# Nanobody variants against a bacterial HNH endonuclease

Target, a bacterial HNH endonuclease (possibly one domain of it): MAKGYKANKERQEDIGTFGKAIGKRAGFKCEWCESKEDLRVWDHQPDLPPAMETLAMLCRQCRELADDRKADANELRSIRNALWSDIPAVAEGAAKVLAQCKESWVRDAIEQSFIDESLKAELLARSQIWK

Starting nanobody, numbered sequentially along the chain: QVQLVESGGGLVQAGGSLRLSCAASGLTSSITTRGWFRQAPGKEREFVAAIRRKDKTNYADSVKGRFTISRDNSKNTQYLQMNSLKPEDTAVYYCAALLEGSRPDPDNPFYWGQGTQVTVSS

All structures here, and all verdicts on whether a swap helps, harms or maintains binding, come from computation rather than measurement.

## 1. Thr33Ser/Thr57Phe/Pro109Ser

Thr33Ser/Thr57Phe/Pro109Ser has a large negative predicted effect. In the template (the best design so far, here the starting nanobody), Thr33 in CDR1 rests against the target's Trp84, Thr57 in CDR2 grazes its Phe114, and Pro109 in CDR3 lies against its Asn81. The variant cannot be placed on the target with confidence. The serines remove nonpolar surface and the phenylalanine adds bulk, but the loss cannot be assigned to any one swap.

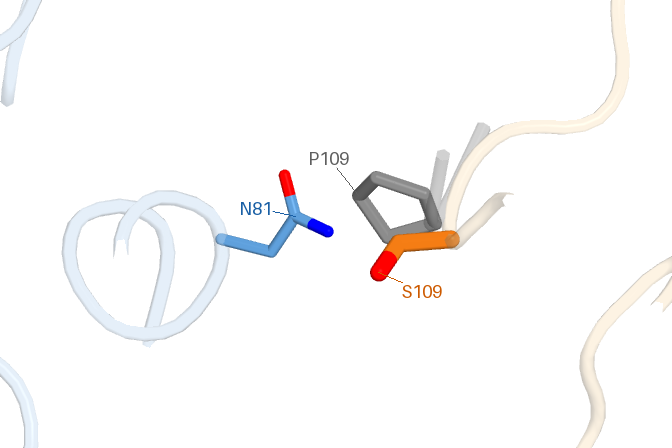
Pro109Ser laid onto the template's pose beside target Asn81, with the old side chain gray, the new one orange and target residues blue. Dashes in these pictures mark polar contacts in a single prediction; some don't hold up in repeat predictions, and the text doesn't count them.

## 2. Asn108Trp

With Asn108Trp, predicted binding is much weaker. The template's Asn108, in CDR3, only brushes the target's Asn81, and the variant has no reliable bound structure. A large indole ring may not fit at this edge of the interface, or it may alter the shape of the loop.

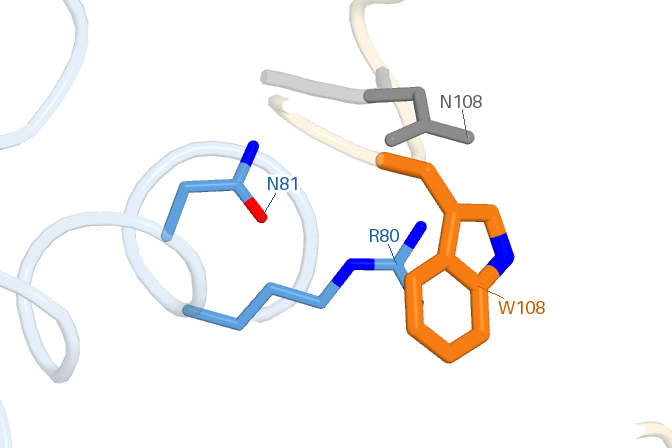
Asn108Trp overlaid on the template's pose, near target Arg80 and Asn81.

## 3. Arg52His/Arg53Tyr/Asn58Tyr

The predicted effect of Arg52His/Arg53Tyr/Asn58Tyr, all in CDR2, is strongly negative. The template's Arg52 forms a salt bridge with the target's Asp86, hydrogen-bonds to the backbone of Trp84 and Ser85, and touches Phe114. Binder Arg53 skims Asp86, while binder Asn58 hydrogen-bonds to the target backbone at Gln112 and Ser113 and also meets Phe114.

No dependable pose emerges with rings at all three positions. Crowding and lost polar contacts are both possible causes, and the swaps cannot be separated.

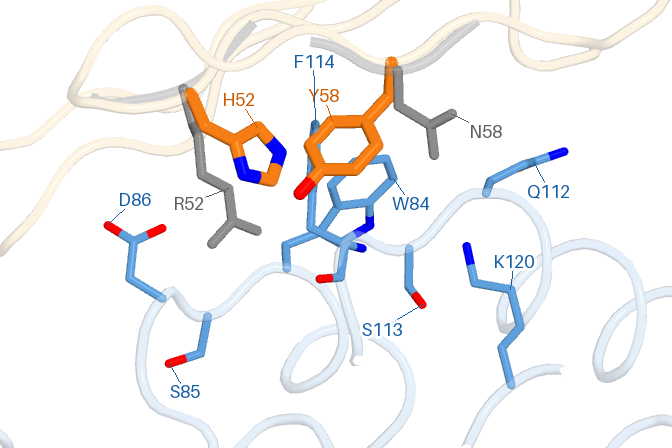
Asn58Tyr and Arg52His on the template's pose, with target Trp84 to Asp86, Gln112 to Phe114, and Lys120.

## 4. Arg52Ile/Arg53Asp/Phe110Tyr

Arg52Ile/Arg53Asp/Phe110Tyr leaves predicted binding far weaker, and the variant's position on the target is uncertain. Isoleucine cannot make the polar contacts of Arg52, and aspartate at 53 puts a negative charge near the target's acidic Asp86. In CDR3, tyrosine adds a hydroxyl to the Phe110 ring that lies against the target's Trp84. Any of these could contribute.

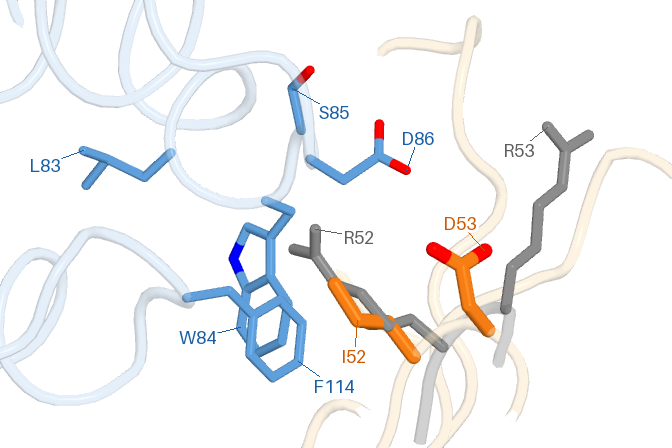
Arg52Ile and Arg53Asp, with target Leu83 to Asp86 and Phe114.

## 5. Thr33Asp

For Thr33Asp, the predicted effect is large and negative. Threonine here sits against the target's Trp84, whereas the aspartate variant yields no trustworthy complex. A carboxylate is probably a poor neighbor for that aromatic ring, since it is costly to strip of water, and the nearby target Asp86 may repel it.

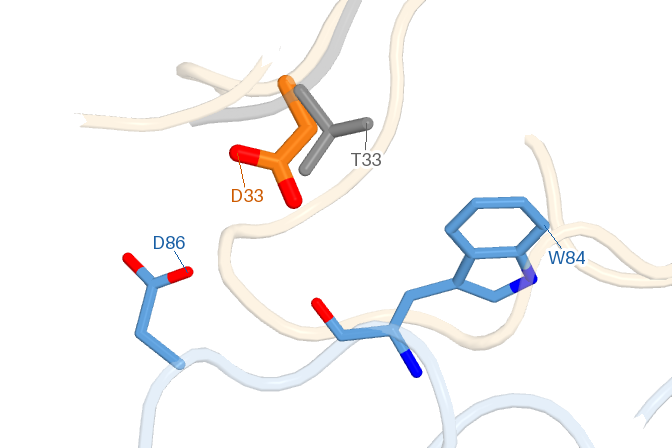
Thr33Asp placed on the template's pose, beside target Trp84 and Asp86.

## 6. Leu98Phe

Predicted binding becomes much weaker with Leu98Phe. The template's Leu98, in CDR3, is among the side chains gathered around the target's Trp84. Phenylalanine is also hydrophobic, yet the variant finds no convincing placement. The space may suit a branched aliphatic group better than a larger, flat ring.

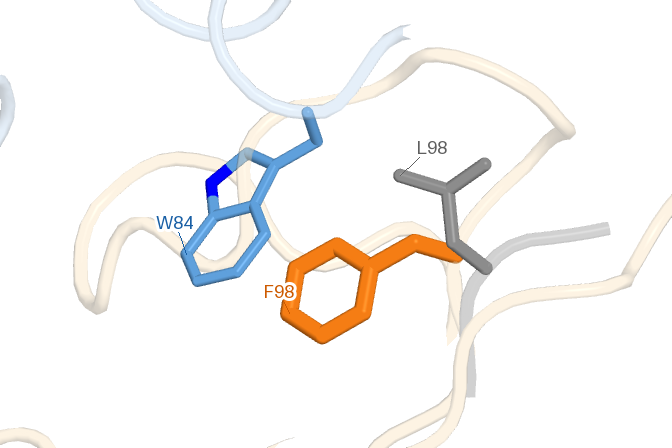
Leu98Phe superimposed on the template's pose, next to target Trp84.

## 7. Gly101Gln

Gly101Gln has a strongly negative predicted effect, with no credible bound pose. The template's Gly101, in CDR3, makes no lasting contact with the target, so the contacts do not explain the result. Glycine allows backbone angles that other residues disfavor, and the loop may depend on that freedom.

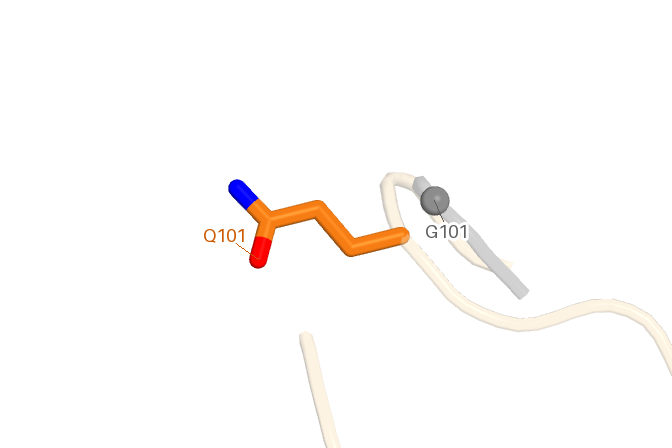
Gly101Gln on the template's pose, with no target residue near enough to be drawn.

## 8. Arg52Thr

Arg52Thr makes predicted binding much stronger. Threonine gives up the salt bridge with the target's Asp86 and the hydrogen bonds to the backbone of Trp84 and Ser85, though it still touches Asp86 and Phe114.

Other contacts shift too. Binder Thr33 trades its close contact with the target's Trp84 for a hydrogen bond to that residue's backbone. The binder's framework residue Phe37 now reaches Trp84, while its Ala50 no longer does, and its Glu100 in CDR3 meets the target's Arg25. A shorter side chain at 52 may let the nanobody settle into a better fit, outweighing the lost polar contacts. This variant becomes the template.

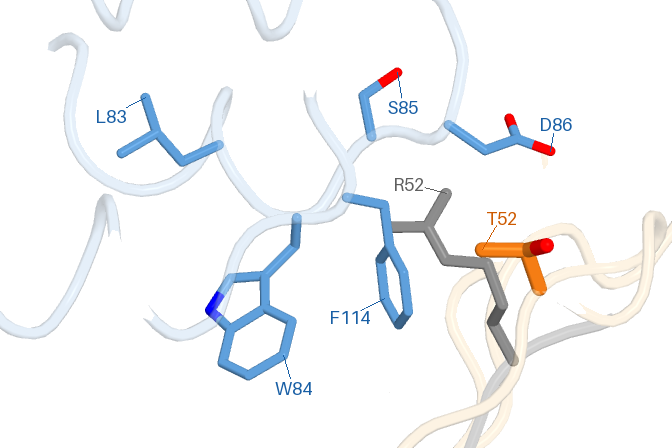
Arg52Thr, with target Leu83 to Asp86 and Phe114.

## 9. Thr33Val/Asn58Leu/Leu98Ile

The predicted effect of Thr33Val/Asn58Leu/Leu98Ile is positive. Valine has the shape of threonine without the hydroxyl, and position 33 exchanges its hydrogen bond to the target's Trp84 backbone for contact with Phe114. Binder Leu58 loses the hydrogen bonds of asparagine but lies along the target's Gln112, Ser113 and Phe114. Binder Ile98 stays against Trp84, and binder Asp107 gains a backbone hydrogen bond to the target's Asn81.

More nonpolar surface around the target's Phe114 is a plausible reason for the gain, although no single swap can be credited. All three join Thr52 in the new template.

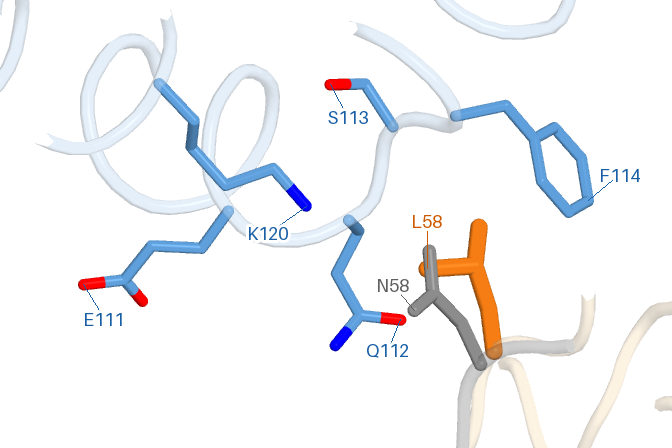
Asn58Leu, with target Glu111 to Phe114 and Lys120.

## 10. Leu58Tyr

With Leu58Tyr, predicted binding is far weaker. The template's leucine fits against the target loop from Gln112 to Phe114, but the tyrosine variant cannot be positioned reliably. Its long, rigid ring is probably too bulky there. Tyr58 also appears in variant 3, and may account for some of that loss.

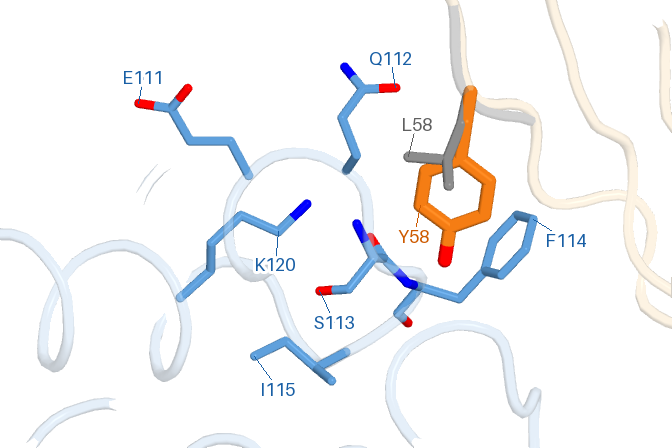
Leu58Tyr overlaid on the template's pose, with target Glu111 to Ile115 and Lys120.

## 11. Val33Gln

Val33Gln is strongly negative in its predicted effect. Glutamine keeps valine's contact with the target's Phe114, reaches Asp86 and hydrogen-bonds to the backbone of Trp84, so the contacts alone do not account for the drop. Burying a longer, flexible polar side chain may cost more than the hydrogen bond returns. Together with the aspartate result, this suggests that position 33 prefers a compact, uncharged residue.

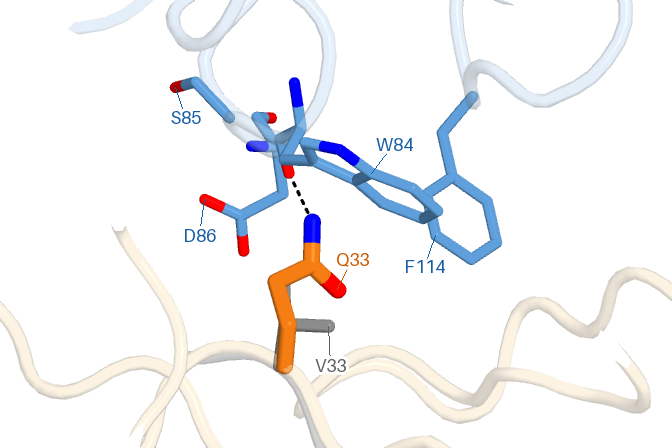
Val33Gln, with target Trp84 to Asp86 and Phe114.

## 12. Thr52Met/Arg53Asn/Leu58Val

Predicted binding is much weaker for Thr52Met/Arg53Asn/Leu58Val, whose bound structure is uncertain. In this template, Arg53 forms a salt bridge with the target's Asp86, which asparagine cannot keep. Methionine puts a long side chain where Thr52 meets Asp86 and Phe114, and valine has less reach than Leu58 toward the target's Gln112 to Phe114. Their individual shares are unknown.

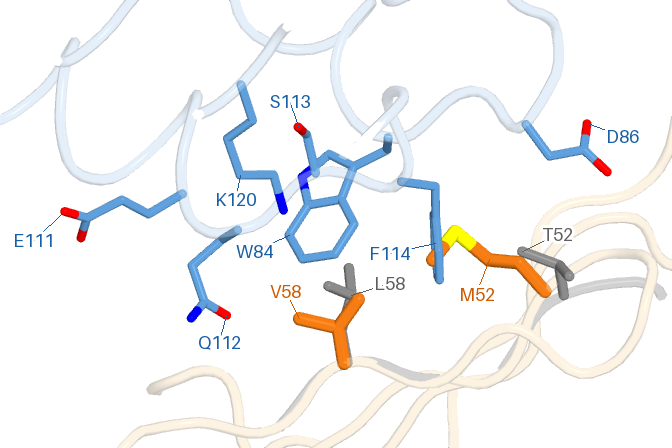
Leu58Val and Thr52Met on the template's pose, with target Trp84, Asp86, Glu111 to Phe114, and Lys120.

## 13. Phe110Leu

Phe110Leu carries a large negative predicted effect. The template's Phe110 presses against the target's Trp84, and with leucine no convincing complex forms in the model. Leucine keeps the position hydrophobic but lacks the broad aromatic face, which may be what the tryptophan needs from this neighbor.

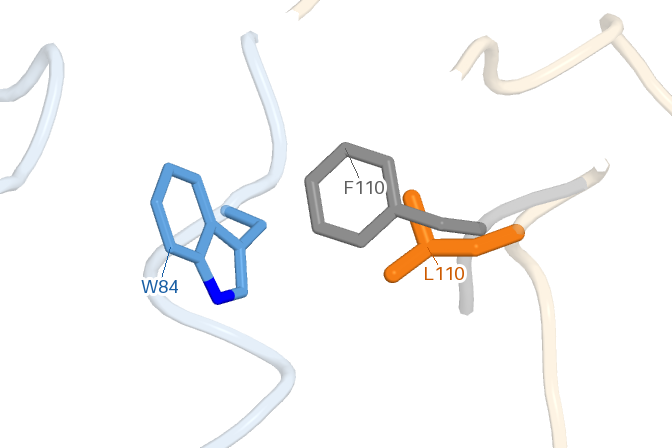
Phe110Leu laid onto the template's pose, beside target Trp84.

## 14. Thr52Lys

Thr52Lys gives far weaker predicted binding. Lysine restores a salt bridge from position 52 to the target's Asp86 and still touches Phe114. Elsewhere, however, binder Val33 switches from the target's Phe114 to Trp84, binder Phe37 loses Trp84, and binder Lys56 loses a hydrogen bond to the Phe114 backbone.

Both lysine and arginine pair with Asp86 from this position, and both fare much worse than threonine. A long, charged side chain here seems to compromise the surrounding fit.

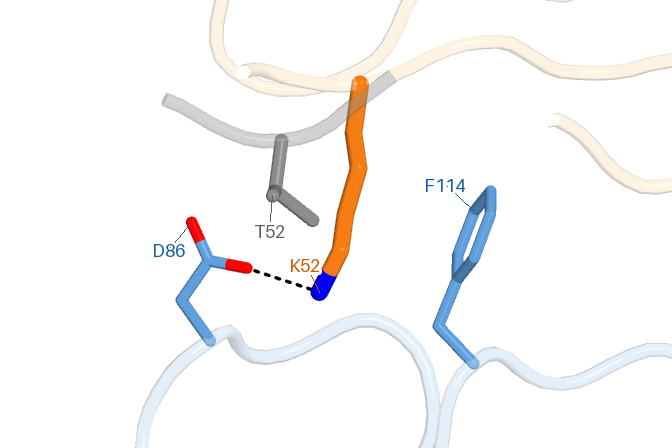
Thr52Lys, with target Asp86 and Phe114.

## 15. Phe110Tyr

The predicted effect of Phe110Tyr alone is strongly negative. Tyrosine retains the ring that meets the target's Trp84 in the template, yet the variant has no dependable pose. The added hydroxyl may lack room or a hydrogen-bond partner, so being aromatic is evidently not enough. The same swap may have contributed to the loss in variant 4.

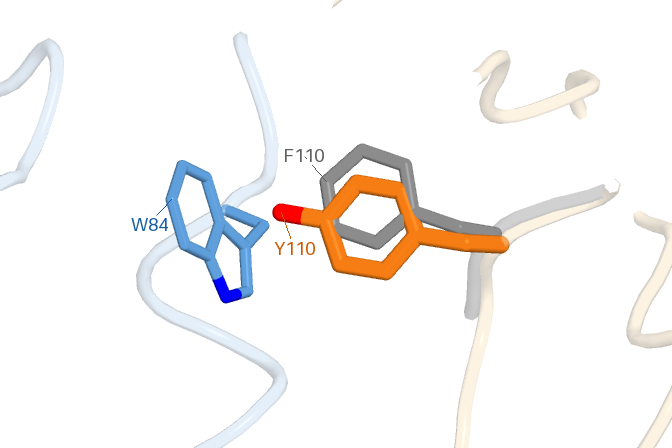
Phe110Tyr placed on the template's pose, next to target Trp84.

## 16. Phe110Ile

With Phe110Ile, predicted binding is much weaker and the nanobody's placement is unresolved. Isoleucine is smaller than phenylalanine and branches close to the backbone, so it probably cannot cover the target's Trp84 in the same way. The leucine, tyrosine and isoleucine results together point to a need for a plain phenyl ring.

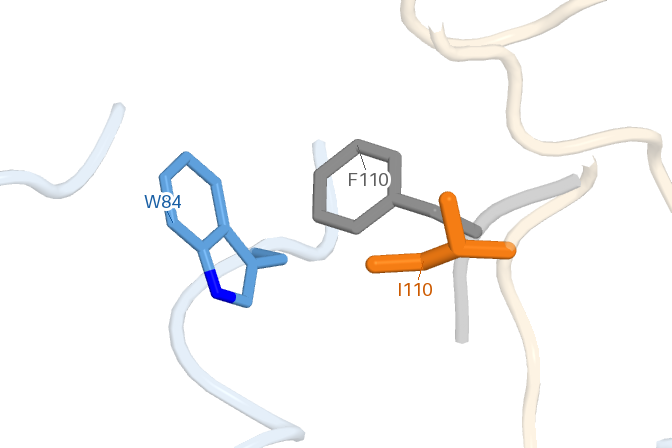
Phe110Ile superimposed on the template's pose, beside target Trp84.

## 17. Thr52Asn

Thr52Asn makes predicted binding stronger. Asparagine keeps threonine's contact with the target's Phe114 but no longer touches Asp86. Its CDR2 neighbors engage that residue instead: Arg53 now lies against it, and Lys54 hydrogen-bonds to its backbone. Binder Val33 adds a contact with the target's Trp84, while binder Phe37 loses its own.

A short, neutral polar residue at 52 may leave the rest of the loop better placed around Asp86. The swap is kept.

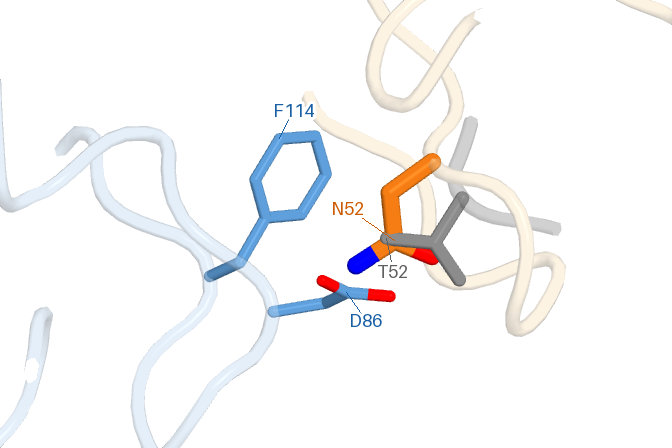
Thr52Asn, with target Asp86 and Phe114.

## The best design and what the target wants

Variant 17 is the best design overall and differs from the start by Thr33Val/Arg52Asn/Asn58Leu/Leu98Ile. Its interface is modelled with confidence, and its predicted binding is much stronger than the starting nanobody's.

Final sequence: QVQLVESGGGLVQAGGSLRLSCAASGLTSSITVRGWFRQAPGKEREFVAAINRKDKTLYADSVKGRFTISRDNSKNTQYLQMNSLKPEDTAVYYCAAILEGSRPDPDNPFYWGQGTQVTVSS

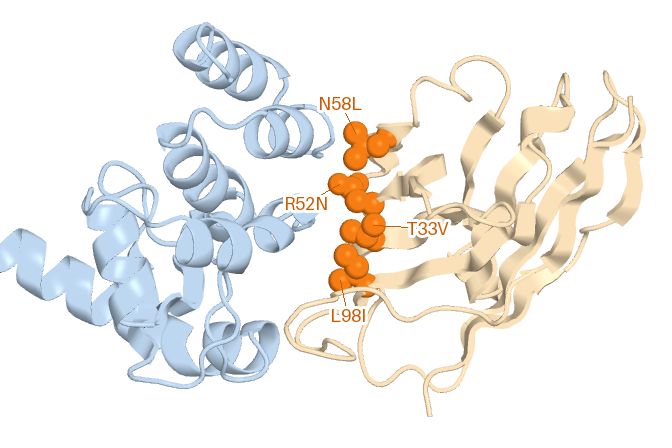
The whole final complex, with the target pale blue, the binder pale orange and the side chains that differ from the start as orange spheres.

The predictions favor closely fitted nonpolar side chains around the target's Trp84, in a helix, and Phe114, in a loop. Binder Phe47, Ile98 and Phe110 surround Trp84, Leu58 covers Gln112 to Phe114, and Val33 touches both aromatic residues. Position 110 does best with phenylalanine, 98 with a branched aliphatic residue, and 33 with a compact, uncharged one. Val33, Leu58 and Ile98 are supported only as a set.

At binder position 52, the predictions favor a short, neutral polar side chain, with asparagine ahead of threonine. The target's Asp86 is then met by binder Arg53 and Lys54, while binder Lys56 hydrogen-bonds to the Phe114 backbone. CDR3 supplies the remaining contacts: Arg103 forms a salt bridge with the target's Glu34, Asp107 and Pro109 meet its Asn81, and Glu100 and the backbone of Gly101 meet its Arg25. Several of these positions are never varied alone, so their preferences are less certain.

The predictions argue against lysine or arginine at 52, aspartate or glutamine at 33, bulky rings at 58, 98 or 108, glutamine in place of Gly101, and even conservative swaps of Phe110. On this surface, they favor a good fit of size and shape over an extra salt bridge or hydrogen bond.